Mutating a minibinder against an HpcH/HpaI aldolase domain

A tryptophan on a helix, next to a long loop, was the most distinctive residue of this binding site. The target was an HpcH/HpaI aldolase/citrate lyase domain-containing protein from leotiomyceta, possibly just one domain of it. All structures and binding effects here were predicted by computation, and none was measured.

Target sequence: MQAANRLQQALRTERGLSFGAWQMLPGANHARFMARTGYDWILVDTEHGNIADWQMHEAVAAIAAEGVSPIVRIAANEGWMVKRALDTGAHGVVVPLLYTADDARRLVESAKFPPVGRRGFGSPFAMGNTGKVSATEYLQTANDSLLTIVQIETKEALENVEEIAKVPGIDVLFIGPWDLGNNIGRPVLGEFHEDLSAAIDRIYKAAVDNGKRVGIYCAGGAAAKKYADQGFHMISVVADVVALPTFLSNALETASS

Starting minibinder: SGGTMTAAEKFQIIRFLQRQRKEATSPREFRRNVRRFFRKNFPDFADNVDFNAAMISGMTLSDQIDDLIRRAKSDLTAAEAEEFARS

The binder had 87 residues, so every three-digit position below belongs to the target. Its third helix lay against Trp178 and the loop around Leu189, its fourth helix and N-terminus also met that loop, and its second helix reached Asn250 and Glu253. Each candidate was made from, and compared with, the best design so far, called the working design.

1. L68P+S74Y sent computed binding sharply down. In the binder's fourth helix, Leu68 had rested against target Leu189, and Ser74 against Pro187. The mutant could not be placed reliably on the target. Proline may have broken the helix while removing a hydrophobic contact, but its effect could not be separated from that of the bulky tyrosine.

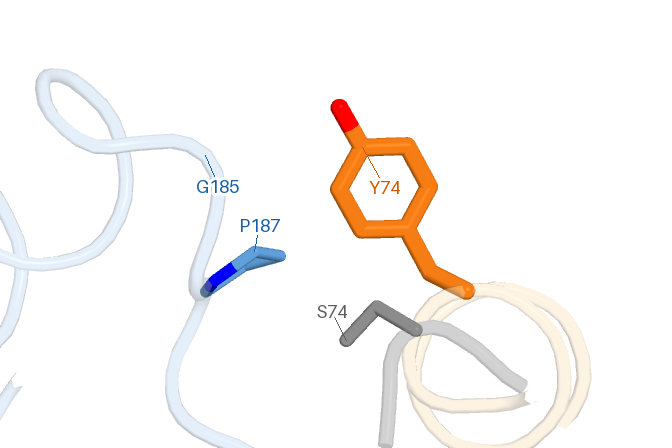
S74Y near target Gly185 and Pro187, with the old side chain in gray, the new one in orange and target residues in blue. These views use one predicted model apiece and draw its polar contacts as dashes; some don't hold up in repeat predictions, and the text doesn't count them.

2. F51Q was predicted to improve binding and entered the working design. Phe51, in the third helix, had touched target Trp178, Tyr217, Ala219 and Val242. Glutamine kept the first three contacts and added a hydrogen bond to Tyr217, suggesting that this largely hydrophobic patch rewarded a polar partner for the tyrosine. Elsewhere, the backbone of binder Gly2 gained a hydrogen bond to Ser197.

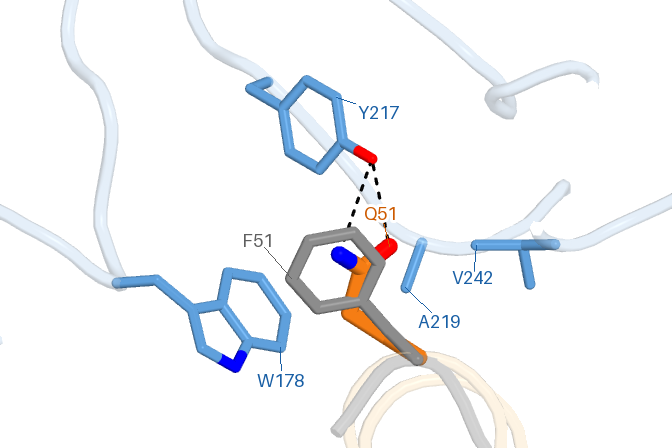
F51Q among target Trp178, Tyr217, Ala219 and Val242.

3. D47E+S74D scored far below the working design. Binder Asp47, in the third helix, had sat against target Ala219 and Gly220, and Ser74 against Pro187. No dependable complex emerged afterwards. The longer glutamate may have fitted poorly, or the added charge at position 74 may have been unwelcome, but neither mutation was tested alone.

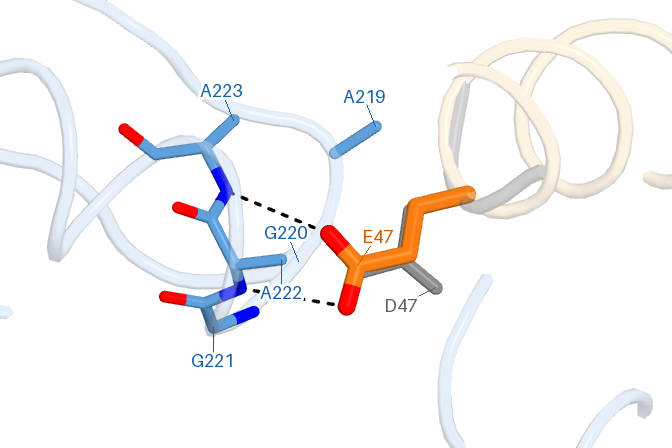
D47E beside the target stretch from Ala219 to Ala223.

4. With N48H, predicted affinity was much lower. Asn48, in the third helix, had contacted target Trp178 and hydrogen-bonded to the backbone of Gly190. Histidine did both and also reached Phe192, but neighbouring binder Val49 lost its backbone hydrogen bond with Leu189. The larger ring probably disturbed the close fit between helix and loop.

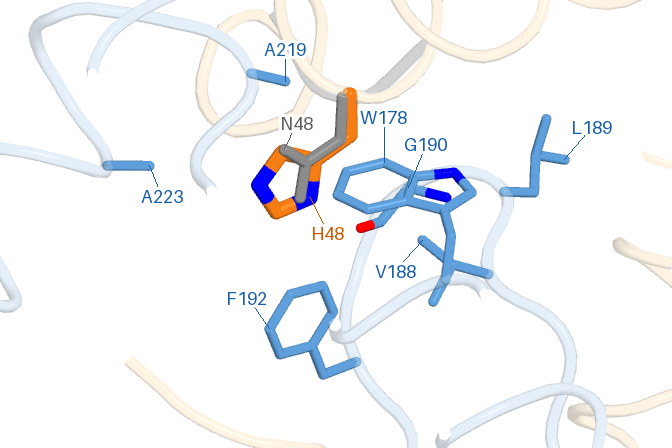
N48H with target Trp178, Leu189, Gly190 and Phe192.

5. Computed binding went down with G2Y. In the binder's N-terminal loop, the glycine's backbone hydrogen bond to target Ser197 gave way to tyrosine contacts with Phe192 and Lys226. The added surface apparently did not repay the loss of that bond or of glycine's flexibility.

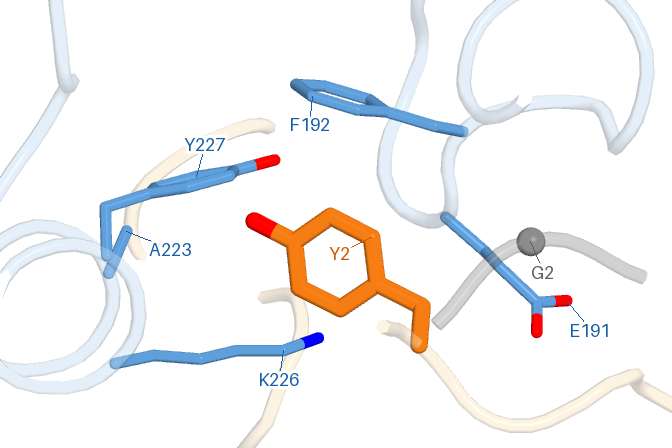
G2Y near target Phe192 and Lys226, with the old binder laid onto the new pose.

6. R36Q left predicted affinity essentially unchanged and was not kept. Arg36, in the second helix, had formed a salt bridge with target Glu253, whereas glutamine found no lasting partner. That bridge seemed dispensable, as salt bridges exposed to water often are.

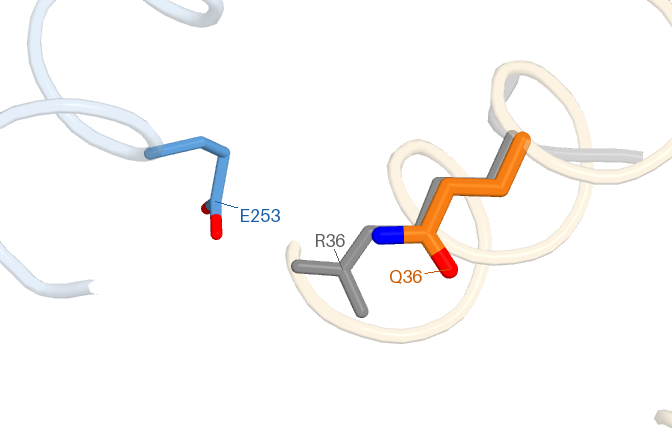
R36Q and target Glu253.

7. V49F was predicted to impair binding. Val49, in the third helix, had both nestled against target Leu189 and shared a backbone hydrogen bond with it, while phenylalanine only grazed it. Binder Phe38, Arg71 and Ser74 picked up loop contacts, and Arg35 lost its bond to Asn250. As in candidate 4, extra bulk appeared to upset the backbone pairing.

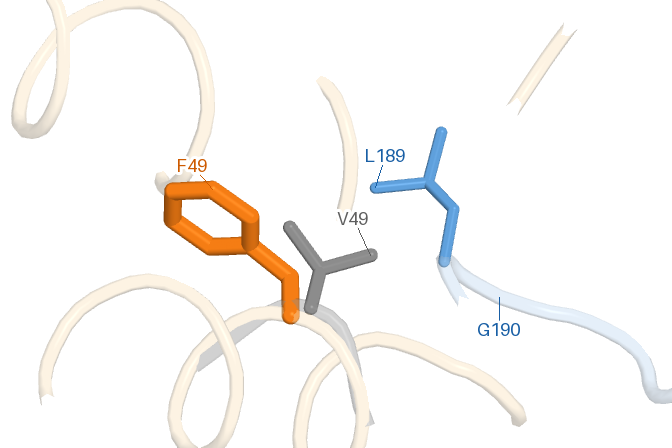
V49F next to target Leu189 and Gly190.

8. R35E lowered predicted affinity steeply. Arg35, in the second helix, had hydrogen-bonded to target Asn250, and the mutant had no trustworthy docked arrangement. Reversing the charge near target Glu253 plausibly introduced repulsion, although there were no new contacts from which to check this.

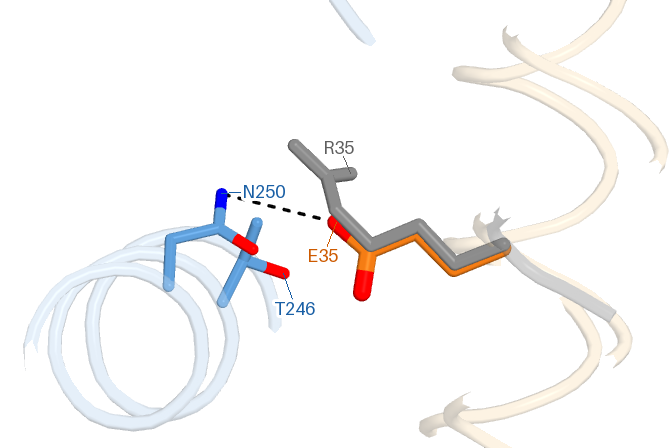
R35E with target Thr246 and Asn250.

9. D50F+A53L scored above the working design, and both third-helix mutations were carried forward. Before and after, position 50 only brushed target Val242 and Thr246, and position 53 had no persistent contact. Binder Arg39 replaced Arg35 as the hydrogen-bond partner of Asn250. These contacts did not explain the gain, and neither mutation could be credited separately.

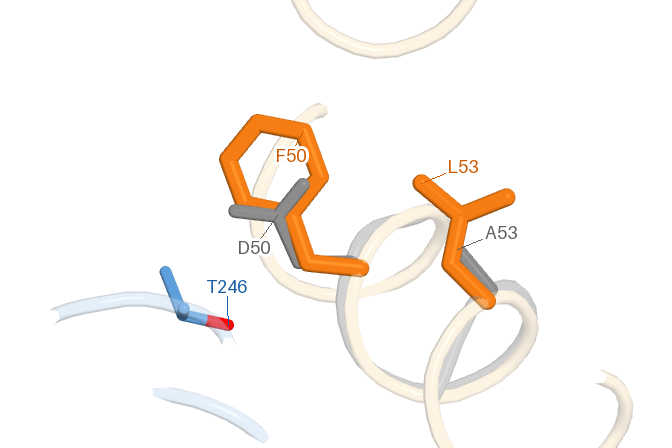
D50F+A53L with target Thr246.

10. T4R+Q51N made no appreciable difference to computed binding, so the working design stayed. In the N-terminal loop, Thr4's hydrogen bonds to target Glu191 became glancing arginine contacts with Glu191, His193 and Glu194. Asn51 preserved the hydrogen bond to Tyr217 and touched Trp178, Ala219 and Val242, suggesting that either amide could serve. This model also put binder Asp75 close to the similarly charged Glu191.

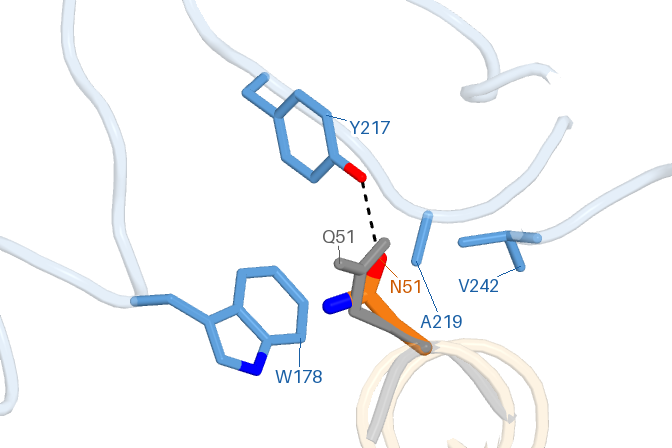
Q51N among target Trp178, Tyr217, Ala219 and Val242.

11. With D75N, computed binding went up, and the mutation was retained. Asp75, in the fourth helix, had hardly engaged target Glu191 and His193. Asparagine hydrogen-bonded to Glu191 and to the backbone of His193, probably because a neutral amide can donate a hydrogen bond where a carboxylate is repelled. Binder Arg71 also gained contact with Pro187, while Thr4 lost its bonds to Glu191.

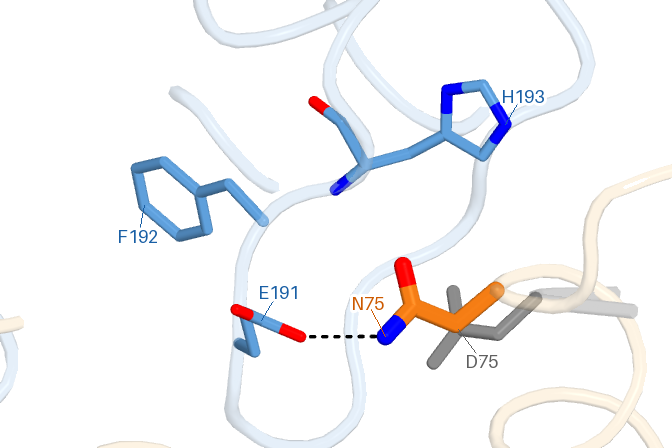
D75N beside target Glu191, Phe192 and His193.

12. F50E scored about level with the working design and was not adopted. Binder Phe50 had skimmed target Val242, whereas glutamate lay against Thr246 and hydrogen-bonded to it. Among other shifts, the salt bridge to Glu253 passed from binder Arg35 to Arg36. Position 50 evidently did not require an aromatic ring.

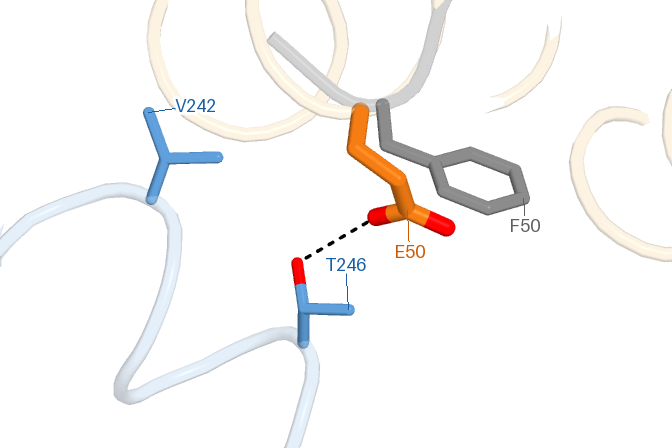
F50E near target Val242 and Thr246.

13. Predicted affinity was lower for N48S. Serine still touched target Trp178 and Gly190 but lacked asparagine's hydrogen bond to the Gly190 backbone. Binder Gln51 also lost contact with Ala219, and Ser74 its bond to Pro187. Serine was probably too short for a position where histidine had seemed too large.

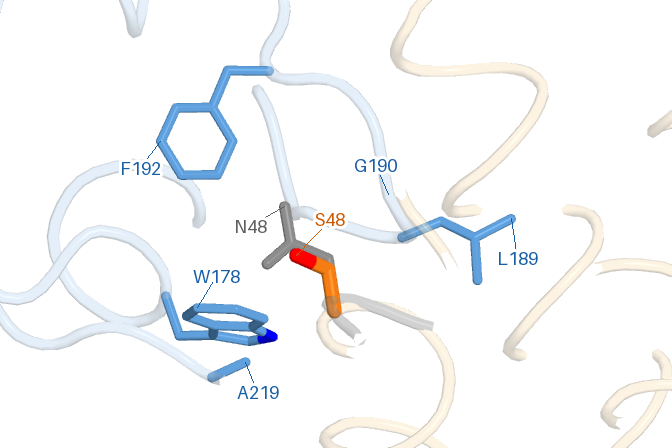
N48S with target Trp178, Leu189, Gly190 and Ala219.

14. L17Q+A72L was predicted to impair binding severely. Leu17, in the first helix, and Ala72, in the fourth, had each made only marginal contact with target Leu189, and the mutant gave no convincing complex. A polar replacement at one site or crowding at the other may have disrupted the binder's own packing.

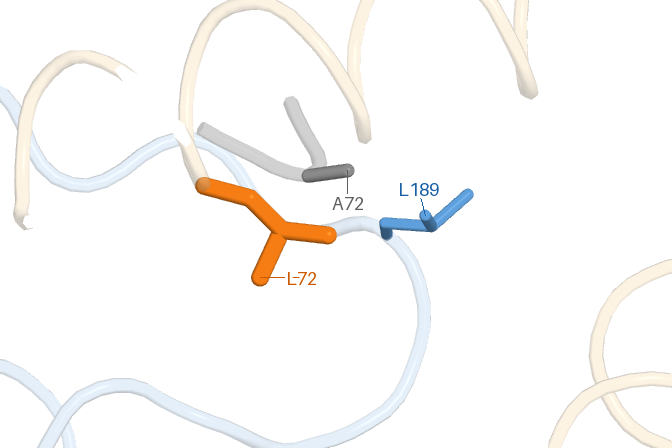
A72L near target Leu189, with the variant laid onto the earlier design's pose.

The best design was candidate 11, which carried F51Q+D50F+A53L+D75N. It scored far above the starting design, and its interface was predicted with confidence.

Final sequence: SGGTMTAAEKFQIIRFLQRQRKEATSPREFRRNVRRFFRKNFPDFADNVFQNLAMISGMTLSDQIDDLIRRAKSNLTAAEAEEFARS

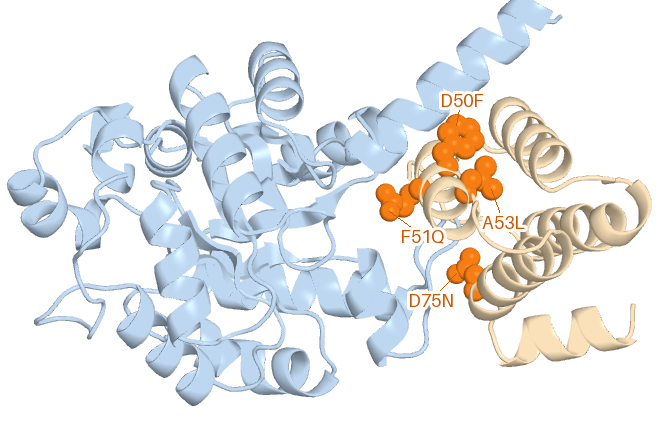
The final complex, with the target in pale blue, the binder in pale orange and side chains that differ from the start as orange spheres.

Overall, the predictions favored a binder whose third helix fitted closely against target Trp178 and the backbone from Val188 to Gly190. That meant asparagine at binder position 48 and a compact valine at 49, alongside Asn52, which bonded to both features but was never varied. Amides were also preferred at position 51, facing Tyr217, and at 75, facing Glu191 and His193. Binder Leu68, Arg71 and Ser74 covered Pro187 to Leu189, while second-helix arginines met Asn250 and Glu253. Positions 36 and 50 tolerated some change.

The models argued against rings at binder positions 2, 48 and 49, a shorter side chain at 48, and negative charge at 35 or 75. Proline in the fourth helix, tyrosine or aspartate at 74, glutamate at 47 and the changes at 17 and 72 also deserved caution, though each was tested only as part of a pair.